The binder covers a patch of an Actinomycetota endonuclease where helices bearing arginines meet loops containing proline, valine, leucine and tryptophan. Much of this surface is positively charged, with a small hydrophobic stretch at one end.

Target sequence: MAEILARDGAECIWCRRPIDVGLVEATTEHLVPRIKGGPSIIENEVAACRRCNGQRGHVTPAEWIDECERRGWEPNRTAVIAALRRLETAFAERGGMRRIRPYVASQLRRLTKHERKN

The starting design is a 71-residue minibinder that meets the target with two helices: NIIIIMIIIEELKRRIQQLDDRMERNAARHRRGSKDGSMSPRELQALIAEQREIWREQRALIFEAARLLAQ

Here is the predicted structure of the unmutated complex.
């Protein structure tokens, strides 16, 4: 947890509530869900509050960001994009993870196109 | 006075929970209204605007409570 907070900041990546102050329960969440082939490596882990972790389930990062915006929140899109790019780097350096490479590429394409919707 | 500070923190926690409950109810309203067509696009956007203001208020209360706890 501490490593993720130092990397991404001390807020839920989705709802942006502070999670380092003992008022909101924090979790470590797989950005690409394990059931979708998401690896248990730090590059695939983000800090999310218990509520967001539970409510997101297994939806894609881009789909969950859309839901967060419908709820009026301001999800940390920059941190999500950075995490997906770190996964791409991990693919290149370590090999493997072939099942999730199209998943990550698709999510990056979708998230980097959101600029036309701002 | 620490007793007064603790009373303030507990009041902030109650307000934070009330805002959380309200956001959850509004999210359910948005899902139902969008799904069954009972809310117009204008009504859905107004609900999202209300959600954003509730969200901003809750975050402000959480930061205030955290500041008092750090004292």
């Amino acid at each position: 947890m501490a490593e993720i907070l130092a990397r991404d900041g001390a807020e839920c990546i989705w709802c942006r509530r502070p999670i380092d102050v003992g008022l909101v329960e924090a979790t470590t969440e797989h950005l690409v869900p394990r059931i979708k082939g998401g690896p248990s490596i730090i590059e695939n882990e983000v800090a999310a509050c218990r509520r967001c972790n539970g409510q997101r389930g297994h939806v894609t990062p881009a789909e969950w960001i859309d839901e967060c915006e419908r709820r009026g929140w301001e999800p940390n899109r920059t941190a999500v994009i950075a995490a997906l790019r770190r996964l791409e780097t991990a693919f290149a350096e370590r090999g493997g993870m072939r099942r999730i490479r199209p998943y990550v590429a698709s999510q990056l394409r979708r998230l980097t196109k959101h600029e036309r919707k701002n | 006075n620490i007793i007064i500070i603790m009373i303030i923190i507990e009041e902030l926690k109650r307000r934070i929970q009330q805002l959380d409950d309200r956001m959850e109810r509004n999210a359910a309203r948005h899902r139902r209204g969008s799904k069954d067509g009972s809310m117009s696009p204008r009504e859905l956007q107004a609900l999202i605007a209300e959600q954003r203001e509730i969200w901003r208020e809750q975050r402000a209360l959480i930061f205030e409570a955290a500041r008092l706890l750090a004292q």

All structures and binding outcomes here are computed predictions, and none has been checked by experiment. Each round mutates the incumbent, the best binder so far, and is compared with it.

## Round 1: positions 27 and 52

The mutations are alanine 27 to glutamine in helix 1 and arginine 52 to glutamine in helix 2. Ala27 grazes the target's Arg71, while Arg52 rests against its Gly72 and forms a salt bridge with its Glu74.

Predicted binding is much weaker, and the starting design stays. No reliable pose emerges. Losing the arginine's charge and reach may matter, though the two mutations cannot be separated.

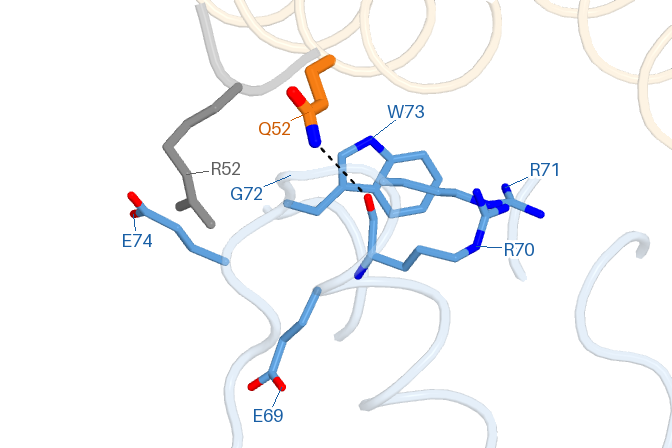
Arginine 52 to glutamine near target residues Glu69 to Glu74, with the old side chain gray, the new one orange and the target's residues blue. Each close-up shows one of several predicted models, with close polar atoms joined by dashes; the discussion ignores those that don't recur across predictions.

## Round 2: positions 31 and 55

Arginine 31 to methionine replaces a helix 1 charge lying near the target's like-charged Arg71. Tryptophan 55 to aspartate replaces a helix 2 ring that packs against the target's Arg16, Trp73 and Glu74 and hydrogen bonds to its Cys15 backbone.

The variant ranks about level and is not adopted. Met31 has no stable contact, Asp55 touches only the target's Trp73, and the binder's Arg59 takes over the Cys15 bond. Relief of charge repulsion may offset the lost packing.

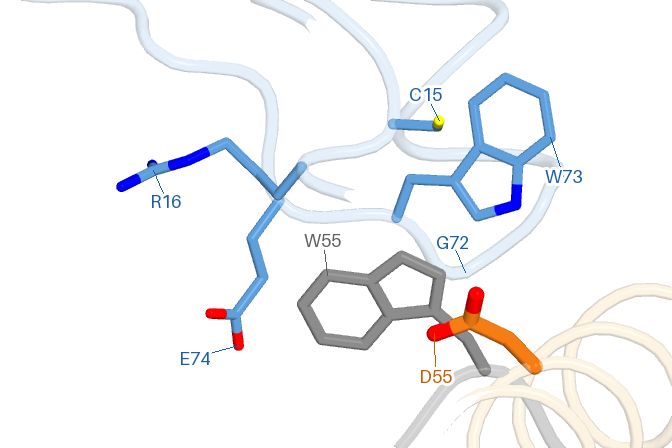
Tryptophan 55 to aspartate beside the target's Cys15, Arg16, Trp73 and Glu74.

## Round 3: positions 24 and 58

This round changes glutamate 24 to glutamine and glutamine 58 to leucine. On helix 1, Glu24 hydrogen bonds to the target's Gln55; on helix 2, Gln58 brushes its Arg17.

The pair underperforms in silico and is dropped, with no dependable pose. Glutamine can still hydrogen bond, so the cost may lie in losing an acid near the target's arginines, or in the leucine.

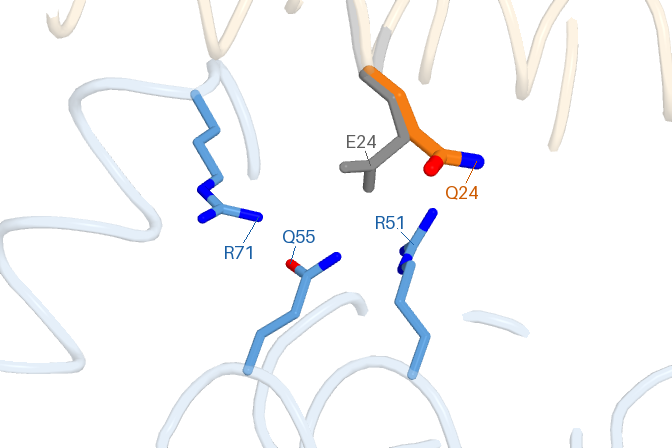
Glutamate 24 to glutamine, laid onto the earlier pose, with the target's Arg51, Gln55 and Arg71.

## Round 4: positions 24 and 48

Glutamate 24 to isoleucine, at the residue bonded to the target's Gln55, comes with isoleucine 48 to valine, at a helix 2 residue lying against the target's Arg70.

The variant is predicted to bind more weakly, leaving the incumbent in place. Its pose is uncertain, but an isoleucine side chain cannot hydrogen bond and valine offers less packing surface, so either could contribute.

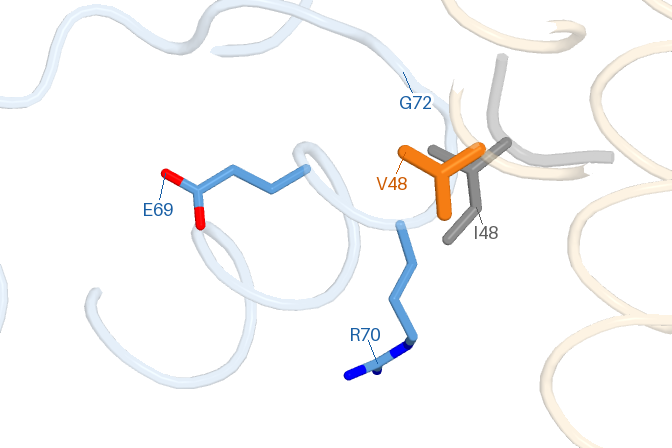
Isoleucine 48 to valine near the target's Glu69, Arg70 and Gly72.

## Round 5: positions 52 and 55

Here the mutations are arginine 52 to histidine and tryptophan 55 to isoleucine. Arg52 meets the target's Gly72 and Glu74, and Trp55, a helical turn away, its Cys15, Arg16, Trp73 and Glu74.

This combination ranks far lower and is discarded. It cannot be placed with confidence. Since Trp55 was replaced without net cost in round 2, suspicion leans toward the loss of Arg52.

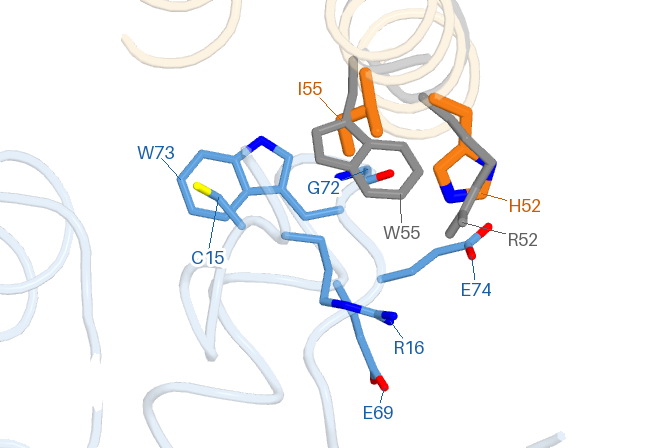
Tryptophan 55 to isoleucine and arginine 52 to histidine, laid onto the earlier pose, with the target's Cys15, Arg16 and Gly72 to Glu74.

## Round 6: positions 23 and 66

Methionine 23 to aspartate alters a helix 1 residue in faint contact with the target's Arg51 and Trp73. Alanine 66 to isoleucine enlarges a helix 2 residue resting on its Val21.

The variant is predicted to bind much more tightly and becomes the incumbent. The pose shifts, with Asp23 hydrogen bonding to the target's Gln55 and Ile66 packing against its Pro18. The binder's Lys13 and Arg52 gain bonds to the target backbone at Gly22 and Arg70, respectively. An acid plausibly suits the basic surroundings and isoleucine the hydrophobic loop, but neither can be credited alone.

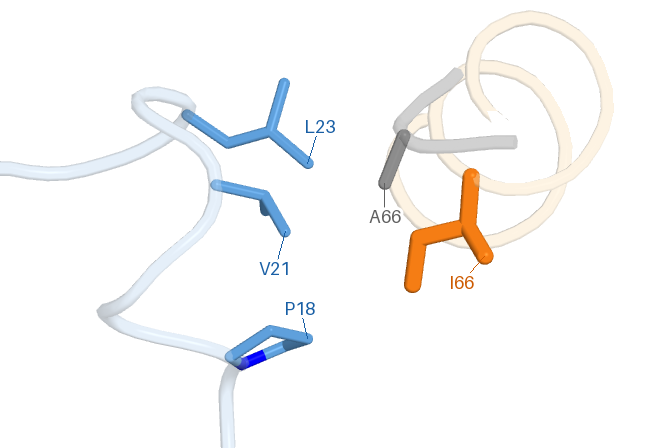
Alanine 66 to isoleucine beside the target's Pro18, Val21 and Leu23.

## Round 7: positions 20 and 24

Helix 1 receives aspartate 20 to glutamate and glutamate 24 to tyrosine. Asp20 forms salt bridges with the target's Arg17 and Arg51, and Glu24 bonds to its Gln55.

The change is computed to be strongly unfavorable, so the round 6 design remains. Glu20 keeps the Arg17 bridge but loses the one to Arg51. Tyr24 lies against the target's Arg51 and Gln55 and bonds to the Arg51 backbone. The longer acid may fit poorly between the arginines, and the tyrosine removes a negative charge.

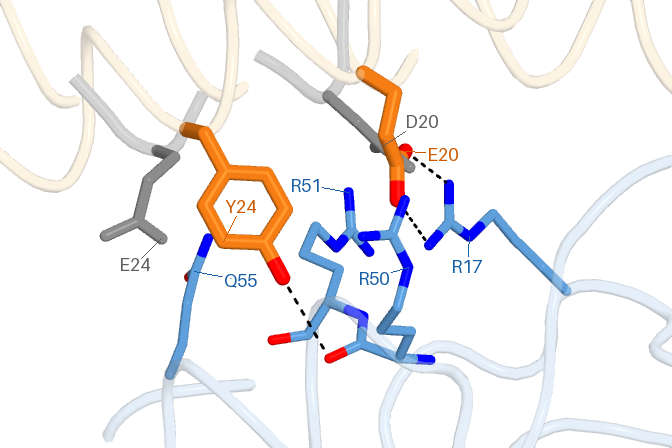
Aspartate 20 to glutamate and glutamate 24 to tyrosine, with the target's Arg17, Arg50, Arg51 and Gln55.

## Round 8: positions 48 and 51

Helix 2 takes isoleucine 48 to threonine and glutamine 51 to asparagine. Ile48 leans on the target's Arg70, while Gln51 packs against its Arg71 and bonds to that residue's backbone.

Predicted binding is weaker, and neither mutation is kept. Thr48 hydrogen bonds to the target's Arg70 backbone, but the binder's Arg52 loses its own bond there. Asn51 still touches Arg71 without bonding to it, perhaps because it is too short in this pose.

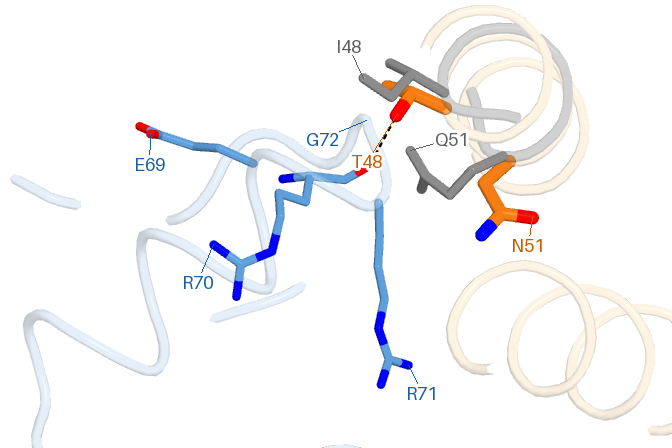
Isoleucine 48 to threonine and glutamine 51 to asparagine near the target's Glu69 to Gly72, with the old binder laid onto the new pose.

## Round 9: positions 23 and 65

Aspartate 23 to glycine is paired with alanine 65 to methionine. Asp23 bonds to the target's Gln55, and Ala65, on helix 2, sits against its Leu23.

The variant underperforms badly in silico and is set aside without a trustworthy pose. Glycine removes the acid and tends to destabilize helices, while methionine may crowd the target's leucine.

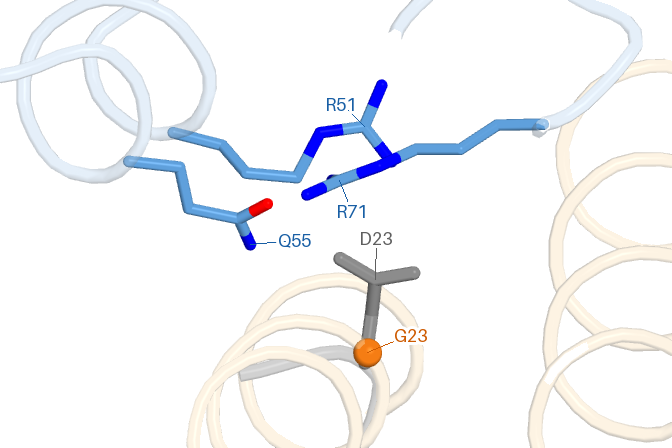
Aspartate 23 to glycine, laid onto the earlier pose, with the target's Arg51, Gln55 and Arg71.

## Round 10: positions 48 and 63

The mutations are isoleucine 48 to threonine and phenylalanine 63 to arginine, both on helix 2. Ile48 packs against the target's Arg70, whereas Phe63 has no lasting contact in the incumbent.

This design outperforms the incumbent in silico and replaces it. Thr48 both packs against Arg70 and hydrogen bonds to it, and the binder's Asp23 trades the target's Gln55 for a salt bridge with Arg71. Arg63 makes no consistent contact. A small hydroxyl side chain plausibly suits Arg70, although round 8 shows that the benefit, if it is threonine's, depends on the accompanying mutation.

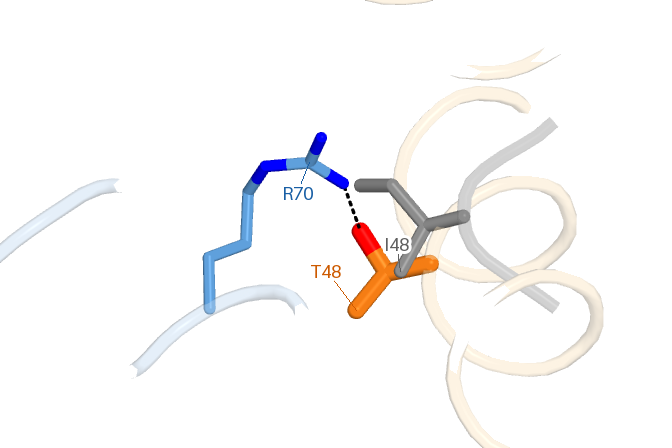
Isoleucine 48 to threonine beside the target's Arg70.

## Round 11: positions 51 and 53

Glutamine 51 to asparagine shortens a residue now hydrogen bonded to the target's Arg70. Glutamate 53 to alanine changes a helix 2 neighbor with no regular target contact.

The pair ranks much lower and is not carried forward. Asn51 packs against the target's Arg71 in place of the Arg70 bond, and Ala53 stays out of the interface. The lost bond and the binder's reduced negative charge may both contribute.

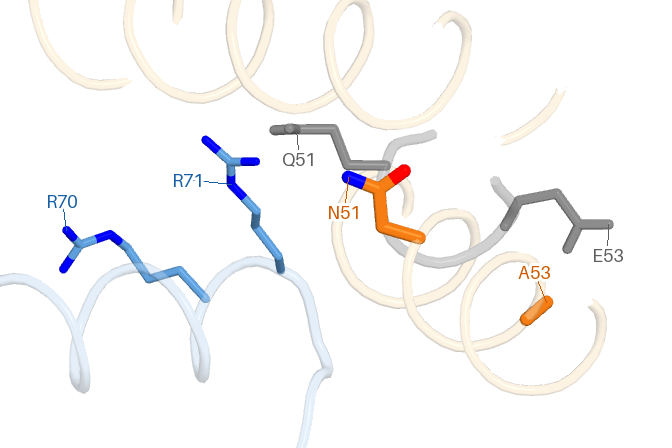
Glutamine 51 to asparagine and glutamate 53 to alanine, with the target's Arg70 and Arg71.

## Round 12: positions 51 and 69

Glutamine 51 to asparagine, at the residue bonded to the target's Arg70, now comes with leucine 69 to lysine. Leu69, near the end of helix 2, packs against the target's Val21.

Predicted binding is essentially unchanged, and the incumbent holds. In a shifted pose, Asn51 bonds to the target's Arg71 backbone, while Lys69 forms a salt bridge with the target's Asp20 and bonds to its Val21 backbone. These polar contacts may compensate for those given up.

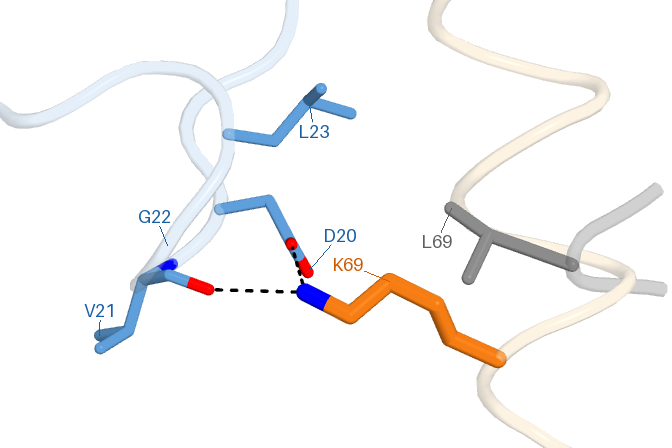
Leucine 69 to lysine beside the target's Asp20, Val21, Gly22 and Leu23.

## Round 13: positions 48 and 65

This round changes threonine 48 to tryptophan and alanine 65 to leucine. Thr48 bonds to and packs against the target's Arg70, and Ala65 touches its Leu23.

The variant is predicted to bind far more weakly and is dropped. No convincing pose is found. Both side chains grow at points of existing contact, so crowding is a plausible cause.

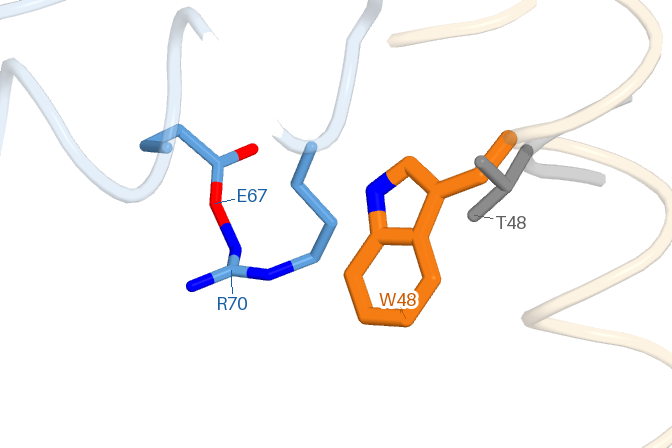
Threonine 48 to tryptophan near the target's Glu67 and Arg70.

## Round 14: positions 23 and 55

Aspartate 23 to glutamate lengthens the acid paired with the target's Arg71. Tryptophan 55 to glutamine replaces a ring that now packs against the target's Cys15, Arg17 and Trp73 and bonds to its Gly72 backbone.

These mutations are computed to be highly unfavorable, and the incumbent stays. Glu23 bridges the target's Arg51 and Arg71, while Gln55 touches its Trp73 and bonds to its Cys15 backbone. The added salt bridge apparently cannot make up for reduced packing, including that of the binder's Asp20 and Glu24.

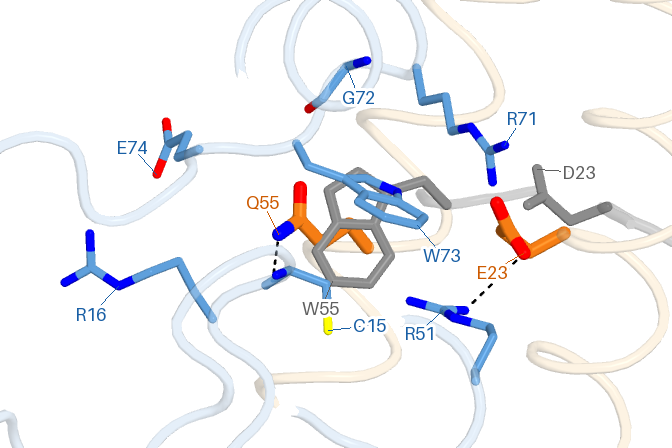
Tryptophan 55 to glutamine and aspartate 23 to glutamate, with the target's Cys15, Arg51, Arg71 and Trp73.

## Round 15: positions 23 and 55

The mutations are aspartate 23 to threonine and tryptophan 55 to phenylalanine. Asp23 pairs with the target's Arg71, and Trp55 contacts its Cys15, Arg17, Gly72 and Trp73.

The variant ranks lower and is not kept. The pose moves, leaving Thr23 just within reach of the target's Arg51 and Phe55 against its Cys15, Arg51 and Trp73. Aromatic packing survives, so the cost may come from losing the salt bridge and the indole's hydrogen bond.

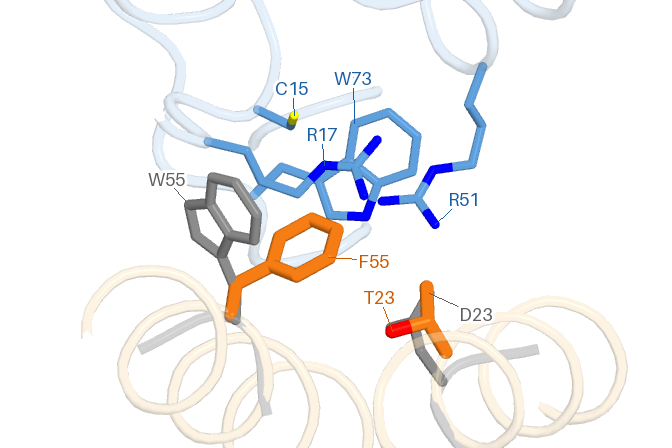
Tryptophan 55 to phenylalanine and aspartate 23 to threonine near the target's Cys15, Arg17, Arg51 and Trp73, with the old binder laid onto the new pose.

## Round 16: positions 31 and 52

Arginine 31 to lysine accompanies arginine 52 to tyrosine. Arg31 lies near the target's Arg71. Arg52 bonds to the target backbone at Glu69 and Arg70 and packs against Arg71 and Gly72.

Predicted binding is far weaker, so the incumbent remains. Lys31 has no persistent contact. Tyr52 bonds to Arg70 and touches Arg71 but misses Glu69 and Gly72, and the binder's Asp23 loses its salt bridge. A rigid ring probably follows this stretch of backbone less well than arginine.

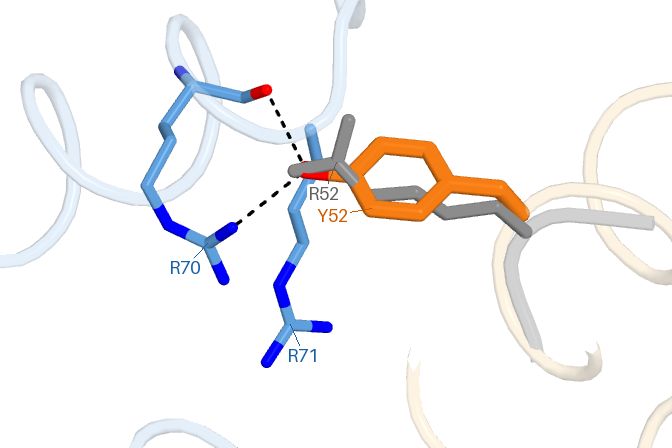
Arginine 52 to tyrosine near the target's Arg70 and Arg71, with the old binder laid onto the new pose.

## Round 17: positions 20 and 30

On helix 1, the changes are aspartate 20 to serine and histidine 30 to arginine. Asp20 bridges the target's Arg17 and Arg51, and His30 rests on its Arg70.

The variant underperforms by a wide margin in silico and is discarded. The binder shifts, Ser20 only skims Arg17, and Arg30 finds no stable partner. Removing an acid and adding a base likely both work against this positive surface.

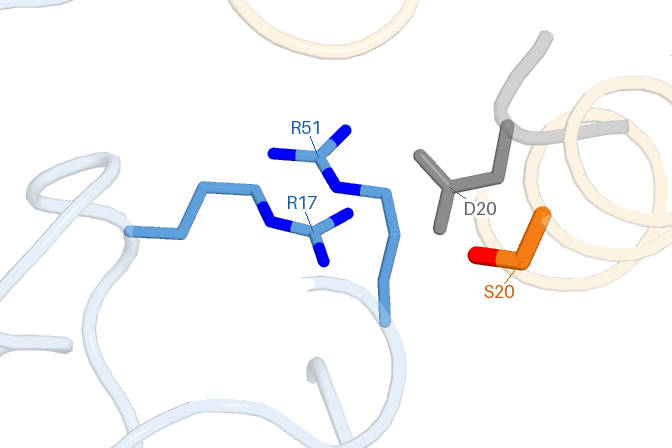
Aspartate 20 to serine beside the target's Arg17 and Arg51.

## Round 18: positions 20 and 24

Aspartate 20 to proline is combined with glutamate 24 to leucine. Asp20 pairs with the target's Arg17 and Arg51, while Glu24 now packs against its Gln55.

The variant is predicted to bind much more weakly and is not adopted. Pro20 still touches Arg51 and Leu24 still touches Gln55, but neither is charged. The missing salt bridges are a likely cause, and proline may also distort helix 1.

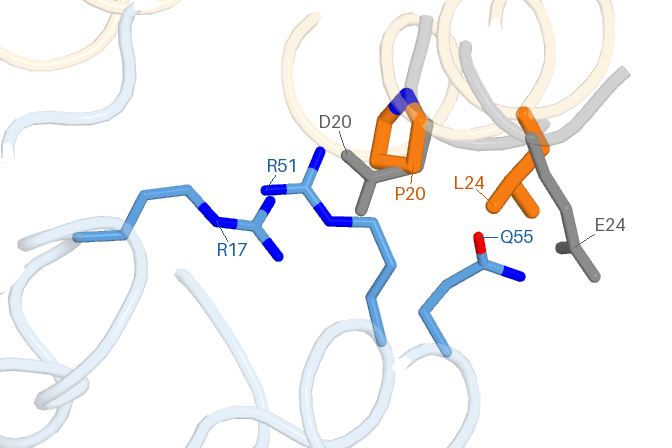
Aspartate 20 to proline and glutamate 24 to leucine, with the target's Arg17, Arg51 and Gln55.

## The resulting design

The best design overall comes from round 10 and carries methionine 23 to aspartate, isoleucine 48 to threonine, phenylalanine 63 to arginine and alanine 66 to isoleucine. Its interface is modelled with confidence, and its predicted binding is much stronger than that of the starting design.

Final sequence: NIIIIMIIIEELKRRIQQLDDRDERNAARHRRGSKDGSMSPRELQALTAEQREIWREQRALIREAIRLLAQ

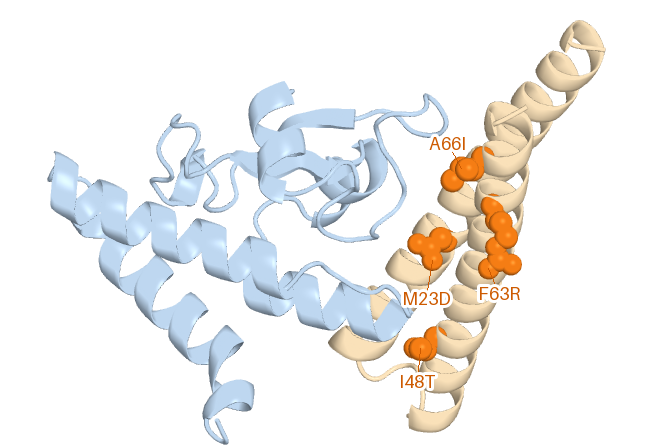
The whole final complex, with the target pale blue, the binder pale orange and the side chains that differ from the start as orange spheres.

## What this target wants

Mutations always come in pairs here, so preferences at single positions are inferences. On binder helix 1, the predictions favor acids: Asp20 between the target's Arg17 and Arg51, Asp23 facing its Arg71, and Glu24 beside its Gln55. Every variant that replaces one of these ranks lower, even when glutamate stands in for aspartate.

On helix 2, they favor Arg52 along the target backbone from Glu69 to Gly72, with polar Thr48 and Gln51 bonding to its Arg70. Trp55 supplies broad packing against the target's Cys15, Arg17 and Trp73, although both it and Gln51 are replaced without net loss in one pairing each. At the hydrophobic end, the binder's Ile62, Ala65 and Leu69 cover the target's Pro18, Leu23 and Val21, with Lys13 bonding to its Gly22 backbone. Lysine appears tolerable at binder position 69. Ile66 and Arg63 arrive with predicted gains but have no steady contacts in the final model, so their role is unexplained.

The predictions argue against removing or lengthening the helix 1 acids, putting glycine or proline in their place, replacing Arg52, or adding bulk at binder positions 48 and 65.